Scientist: Which surface does this nanobody cover? The target is an ANTAR domain-containing protein from Pseudonocardiaceae.

Target: MPNESSVNGYLDEVNAALAALTETLETESGDEELLDAVCAQAVRAIPDADLASVTAIHTGRPRTAASTDDRTEEIDRAQYALGDGPCLEAARSGEIVRLSMPAADQAWPDFAATARKLGVGSYLAAPLHIDETLSGALNLFGFGDHGFRDSDSELLKLYTTVVSSSLRAARRYRDTRRLVVQLEEAMRTRGVIEQAKGILMAVHKVSADDAFRLLVTESQHSNTKLHEVASHFVHSVVSGHENRLGAVESG

Starting nanobody: QVQLVESGGGLVQAGGSLRLSCAASRRISDDYAMAWFRQAPGKEREFVAKIRLNSGSITYGDSVKGRFTISRDNAEYLVYLQMDSLKPEDTAVYYCAAKRLGAVVRGGRPSNYWGQGTQVTVSS

A model of the two together, with the target as the first chain:
Amino acid sequence: MPNESSVNGYLDEVNAALAALTETLETESGDEELLDAVCAQAVRAIPDADLASVTAIHTGRPRTAASTDDRTEEIDRAQYALGDGPCLEAARSGEIVRLSMPAADQAWPDFAATARKLGVGSYLAAPLHIDETLSGALNLFGFGDHGFRDSDSELLKLYTTVVSSSLRAARRYRDTRRLVVQLEEAMRTRGVIEQAKGILMAVHKVSADDAFRLLVTESQHSNTKLHEVASHFVHSVVSGHENRLGAVESG
Amino acid sequence: QVQLVESGGGLVQAGGSLRLSCAASRRISDDYAMAWFRQAPGKEREFVAKIRLNSGSITYGDSVKGRFTISRDNAEYLVYLQMDSLKPEDTAVYYCAAKRLGAVVRGGRPSNYWGQGTQVTVSS
Repeated sequence: MPNESSVNGYLDEVNAALAALTETLETESGDEELLDAVCAQAVRAIPDADLASVTAIHTGRPRTAASTDDRTEEIDRAQYALGDGPCLEAARSGEIVRLSMPAADQAWPDFAATARKLGVGSYLAAPLHIDETLSGALNLFGFGDHGFRDSDSELLKLYTTVVSSSLRAARRYRDTRRLVVQLEEAMRTRGVIEQAKGILMAVHKVSADDAFRLLVTESQHSNTKLHEVASHFVHSVVSGHENRLGAVESG
Repeated sequence: QVQLVESGGGLVQAGGSLRLSCAASRRISDDYAMAWFRQAPGKEREFVAKIRLNSGSITYGDSVKGRFTISRDNAEYLVYLQMDSLKPEDTAVYYCAAKRLGAVVRGGRPSNYWGQGTQVTVSS
């Protein structure tokens, strides 16, 4: 029977890892920092894990998006070069892949040879599903030829479920925030264009459409953004300085 | 800067026992695991055992499981490897290491520390 003290210590490490990941999500961290945290906390949470990496598959193209050691990237690239391997199988099947290197020799001999050369004796991968265009796997590497335990697989499954949900939420939040910023910028600059149109309508006795065309023509002529043309015109009118837009051109 | 010094190596008969010690020059952060590796002539370095300083969690390599025991003395910054039922294939240079948990490549090269090694020879 497992010792209650050792079980409590194990659970404390899991809770600390999940808490650290949650804190990373609550900061304004980018995808790279979040995936780094995923790798780091997975190694801390799973005692038999020595190294970790994240495979990101964007539109069918795998790459290593985060890792704890450059050597894992070599192991990962061996799979990508062949288009086959345990991380790709985990991502494709949606199931955990757990291997000792003898088992890997039978299923993925090139992967196993590369892993063994670099001191890796055990492998555990769990799928990550973020959205329709972005998927991947969290890869764990053990130095011993233990093959990982069933309990490691169950813990990793829980961990990657939380991670996948968190990554989806972070991307959605960031995309929404980016859209809000773009909308705010568009709303702020629209006002100065309407001001410029109003002045041009009054000065040149033209329609709103014709006034807009004048701004667009000047924007194209000067290779300057429309709202900047409008802003400079409004500013020059307020200051009493005439510019090209304020002077009627034959055309 | 941390220095790791192994001791306790030597010559022992097959079936015998030996206890290795690893002393650190200063306290090592709970962010580390202390580990033993070994390297026999002409072979790659092999993982033997590790103990995580934050939780006390222990992992053994399959070749030594049940025969070797890793432990530590927090008060004296010591890590031990008790080696029982020794076999000729256990003959190697044994290295102590302190390896940082959760380091990532993007964060720069981790501060890992290695000892100079101690020879263990098991005669048949």

Colleague: A largely acidic patch spanning helices, short strands and loops, including the target's Asp36, Pro47, Asp50 and Phe143. Every structure and binding effect discussed here is computed, not measured. Numbering runs sequentially along each chain, not by an antibody scheme.

Scientist: The first candidate is T59Y/G102D. What do those positions touch?

Colleague: Thr59 in CDR2 hydrogen-bonds to target Asp48, and Gly102 in CDR3 grazes target Ala40, Val43 and Arg44. Binding is expected to stay about level, so the start remains the baseline, our best design so far. Tyr59 packs on Asp48 and bonds to target Arg149, but a salt bridge from nanobody Asp31 to Arg44 disappears, perhaps offsetting that.

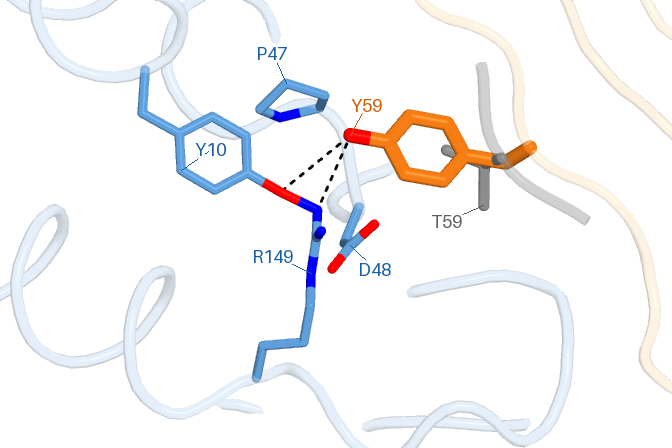
T59Y beside target Asp48 and Arg149, with the old side chain gray, the new one orange and target residues blue. These views use one predicted model apiece and draw its polar contacts as dashes; the discussion ignores those that don't recur across predictions.

Scientist: What about K50R/S55I/R106K?

Colleague: Lys50 pairs with target Asp50 and bonds to nearby backbone, Ser55 brushes target Glu13, and Arg106 bridges target Glu32 and Asp36. The set is expected to help and becomes the baseline. The pose shifts: Arg50 keeps its salt bridge, Lys106 has no steady partner, and Ile55 settles against target Gly9, Tyr10 and Pro47. That hydrophobic packing may explain the gain, though no substitution is isolated.

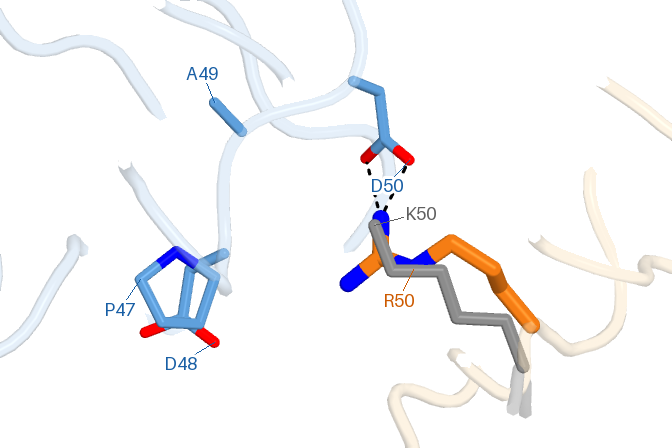
K50R near target Pro47, Asp48, Ala49 and Asp50.

Scientist: And I55L/S57F/G108Y?

Colleague: Ile55 has the packing just described, Ser57 skims target Pro47 and Asp48, and Gly108 skims target Thr68. These are expected to hurt. Phe57 reaches target Tyr10, Pro47, Asp48 and Arg149, but Leu55 loses Pro47 and Tyr108 finds no lasting contact. Possibly the ring displaces better-fitting packing.

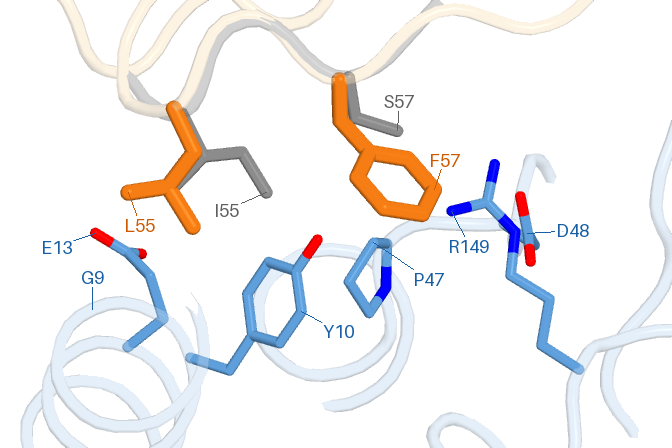
I55L and S57F around target Gly9, Tyr10, Pro47, Asp48 and Arg149.

Scientist: How does L101K/P110V fare?

Colleague: In CDR3, Leu101 rests on target Arg44, while Pro110 has no regular partner. The pair is expected to hurt badly, and no reliable complex emerges. Lysine may be repelled by Arg44, or the loop may need proline's rigidity.

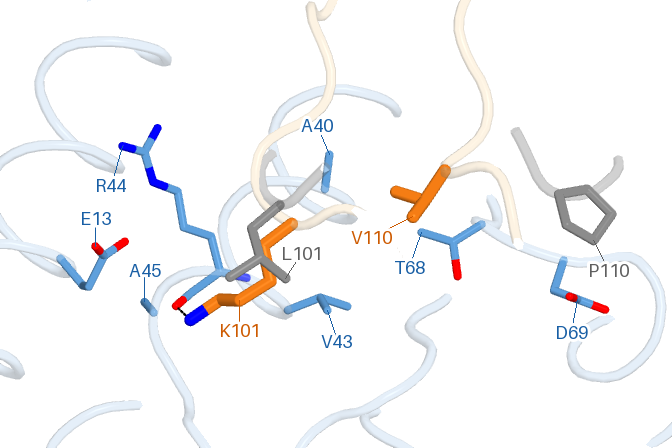
L101K and P110V, with target Ala40, Arg44, Thr68 and Asp69.

Scientist: Suppose we take R50K/V105R/K106R.

Colleague: Arg50 pairs with target Asp50, whereas Val105 and Lys106 hold nothing consistently. This combination is expected to help, and it carries forward. Lys50 regains its bonds to the backbone of target Pro47 and Ala49, Arg105 bridges target Asp70 and Glu73, and Arg106 bridges Asp36 again. Long positive side chains plausibly suit these acidic clusters.

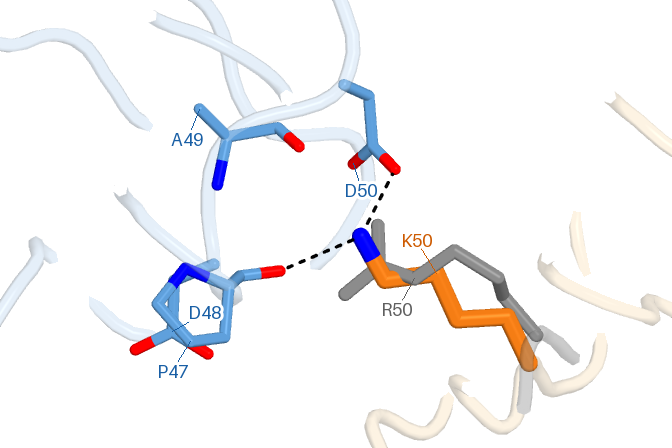
R50K alongside target Pro47, Ala49 and Asp50.

Scientist: What happens with R52K/G102Y?

Colleague: Arg52 hydrogen-bonds to the target backbone at Val43, Arg44, Ile46, Pro47 and Ala49, and Gly102's backbone bonds to target Gln41. Together the substitutions are expected to hurt severely, leaving the binding mode uncertain. Lysine offers fewer hydrogen-bond donors and tyrosine needs far more room than glycine, so either could be responsible.

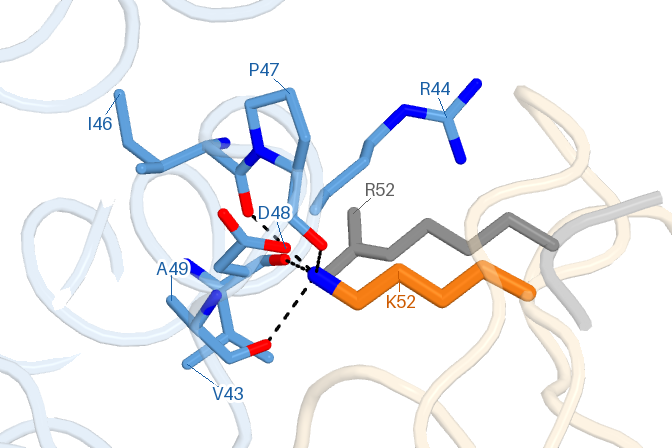
R52K by target Val43, Arg44, Ile46, Pro47 and Ala49.

Scientist: Consider I55E/S57N/R106Q.

Colleague: Ile55 covers target Gly9, Tyr10 and Pro47, Ser57 just reaches Pro47, and Arg106 pairs with target Asp36. The trio is expected to hurt greatly, with no trustworthy placement on the target. Adding negative charge and removing positive charge probably both suit an acidic surface poorly.

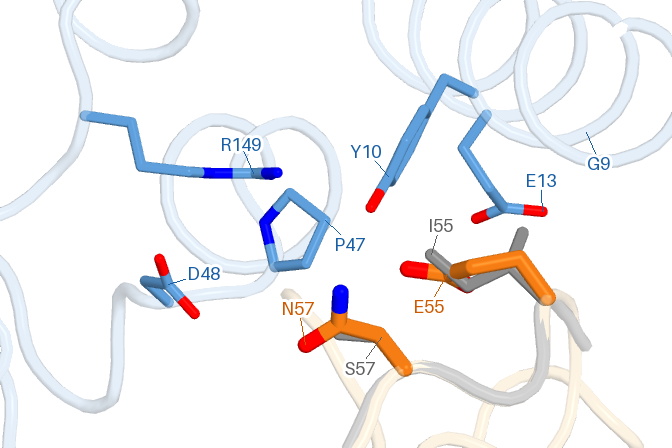
I55E and S57N laid onto the baseline's pose, near target Tyr10, Glu13 and Pro47.

Scientist: And K50L/R105L?

Colleague: Lys50 bridges target Asp50 and bonds to backbone, while Arg105 bridges target Asp70 and Glu73. Replacing both is expected to hurt a great deal. Leu50 touches target Phe143 instead, and Leu105 still packs on target Thr68, Asp69 and Asp70. Leucine can form neither salt bridges nor side-chain hydrogen bonds, a likely cause.

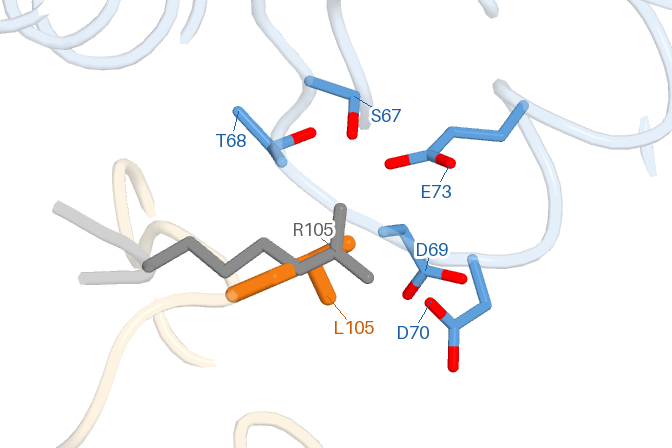
R105L next to target Thr68, Asp69, Asp70 and Glu73.

Scientist: What of R52K/K99L?

Colleague: Arg52 holds that run of target backbone, and Lys99 bonds to the backbone of target Asp50. This candidate is expected to help, making it the new baseline. Lys52 keeps its bonds except to Arg44, whose backbone nanobody Asn54 now takes up, and Asp31 regains its bridge to Arg44. Leu99 only grazes target Phe143, so the source of the gain is unclear. Since Lys52 is tolerated here, tyrosine looks the likelier problem in R52K/G102Y.

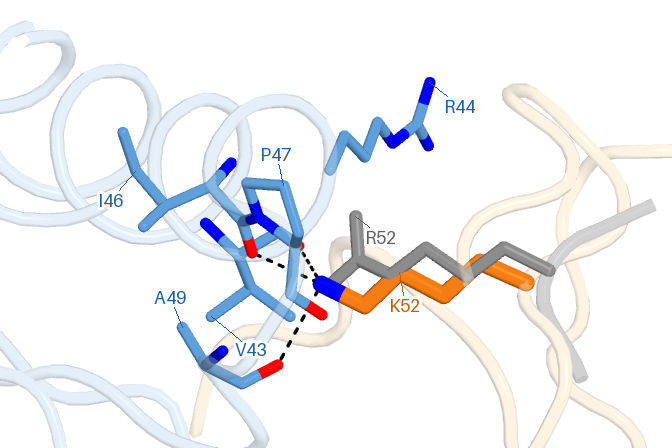
R52K with target Val43, Arg44, Ile46, Pro47 and Ala49.

Scientist: How about N54Y/R106Y?

Colleague: Asn54 bonds to target Glu13 and the Arg44 backbone. Arg106 now bridges both Glu32 and Asp36 and bonds to target Ala65's backbone. The tyrosines are expected to hurt sharply, and no dependable pose remains. Bulky neutral rings probably cannot reproduce these polar links.

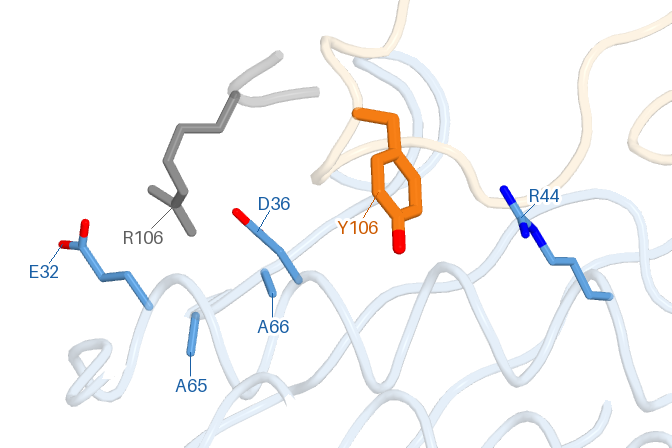
R106Y laid onto the baseline's pose, near target Glu32, Asp36 and Ala65.

Scientist: Then N54K/T59R/G102V?

Colleague: Asn54 makes those same bonds, Thr59 bonds to target Asp48 and touches His146, and Gly102 lies lightly against target Ala40, Val43 and Arg44. The change is expected to hurt heavily, with the complex left uncertain. Positive charge alone seems insufficient, perhaps because Lys54 and Arg59 would sit near the target's own Arg44 and Arg149.

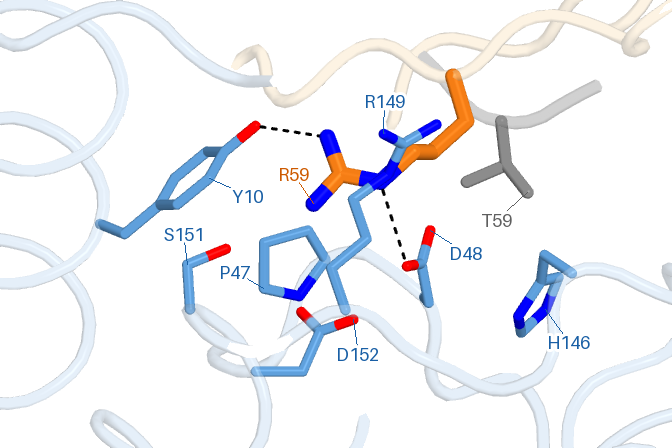
T59R among target Asp48, His146 and Arg149.

Scientist: What does S57F/G102L/R106H do?

Colleague: Ser57 now packs on target Tyr10 and Pro47, Gly102 has its light contacts, and Arg106 its two salt bridges. This is expected to hurt by a wide margin. Phe57 and Leu102 add packing, but His106 scarcely reaches target Asp36, and nanobody Lys50 and Ile58 lose bonds to the target. The extra packing apparently cannot repay those polar losses.

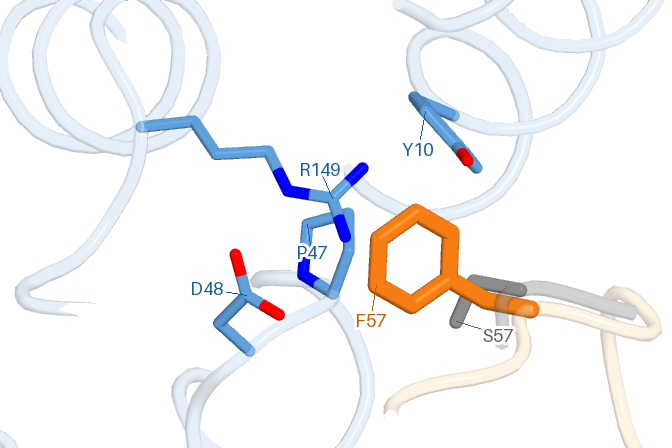
S57F against target Tyr10, Pro47, Asp48 and Arg149.

Scientist: And L99M/G102V/V104S?

Colleague: Leu99 brushes target Phe143, Gly102 skims the helix around target Ala40, and Val104 packs on target Asp36. They are expected to hurt substantially. Yet Met99 packs on Phe143, Val102 packs on target Arg44 and Ser104 bonds to Asp36, so the contacts don't explain it. Valine might strain a loop shape that glycine allows.

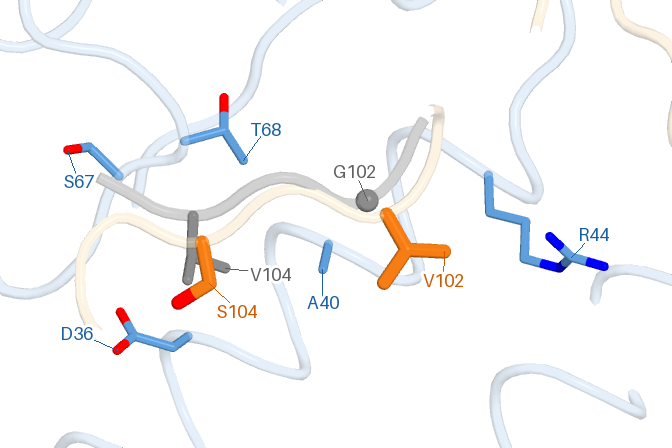
V104S and G102V near target Asp36, Ala40 and Arg44.

Scientist: What about I55S/R105V/S111A?

Colleague: Ile55 packs on target Tyr10, Glu13 and Pro47, Arg105 bridges target Asp70 and Glu73, and Ser111 has no steady contact. Little change is expected, and the baseline stays. Ser55 retains only Glu13 and Val105 merely grazes target Thr68, while nanobody Thr59 gains packing on Asp48. The contacts hardly account for this tolerance, but neither Ile55 nor Arg105 appears essential here. That points toward Lys50 as the costlier loss in K50L/R105L.

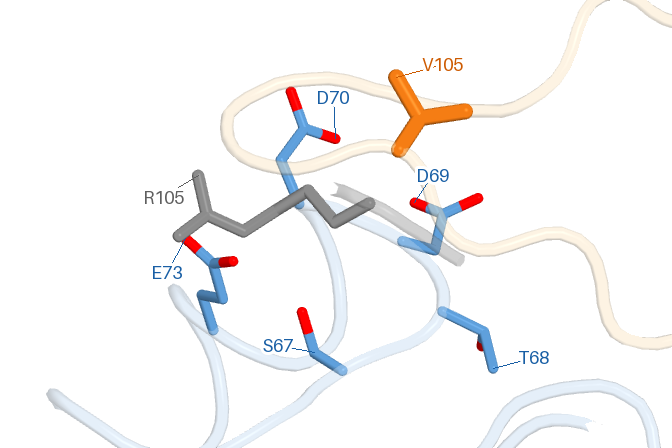
R105V beside target Ser67, Thr68, Asp70 and Glu73.

Scientist: Which design is best overall?

Colleague: The one carrying R52K/S55I/K99L/V105R relative to the start. It is predicted to bind far better, with a confidently modelled interface.

Final nanobody: QVQLVESGGGLVQAGGSLRLSCAASRRISDDYAMAWFRQAPGKEREFVAKIKLNIGSITYGDSVKGRFTISRDNAEYLVYLQMDSLKPEDTAVYYCAALRLGAVRRGGRPSNYWGQGTQVTVSS

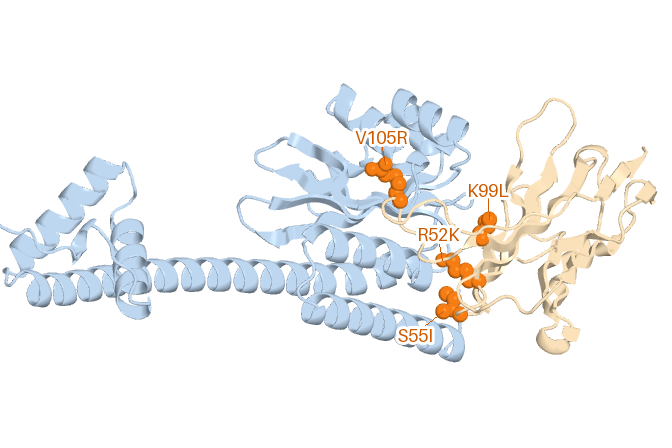
The final complex, with the target pale blue, the nanobody pale orange and side chains that differ from the start as orange spheres.

Scientist: So what does this target want from a binder?

Colleague: The predictions favor well-placed positive side chains: lysine or arginine at nanobody position 50 for target Asp50, and lysine or arginine at 52 for the backbone around target Pro47. Arg106 suits target Glu32 and Asp36, although one improved candidate carries lysine there. The best design also keeps Asn54 for hydrogen bonds and framework Phe37 and Phe47 against target Phe143. Ile55 and Arg105 fit their surroundings but appear replaceable together.

The predictions argue against neutral residues at 50 or 106, larger ones at 54, phenylalanine at 57, and bulky or branched hydrophobic groups at 102, where aspartate is tolerated. Each of those appears only alongside other substitutions, so the individual blame remains an inference.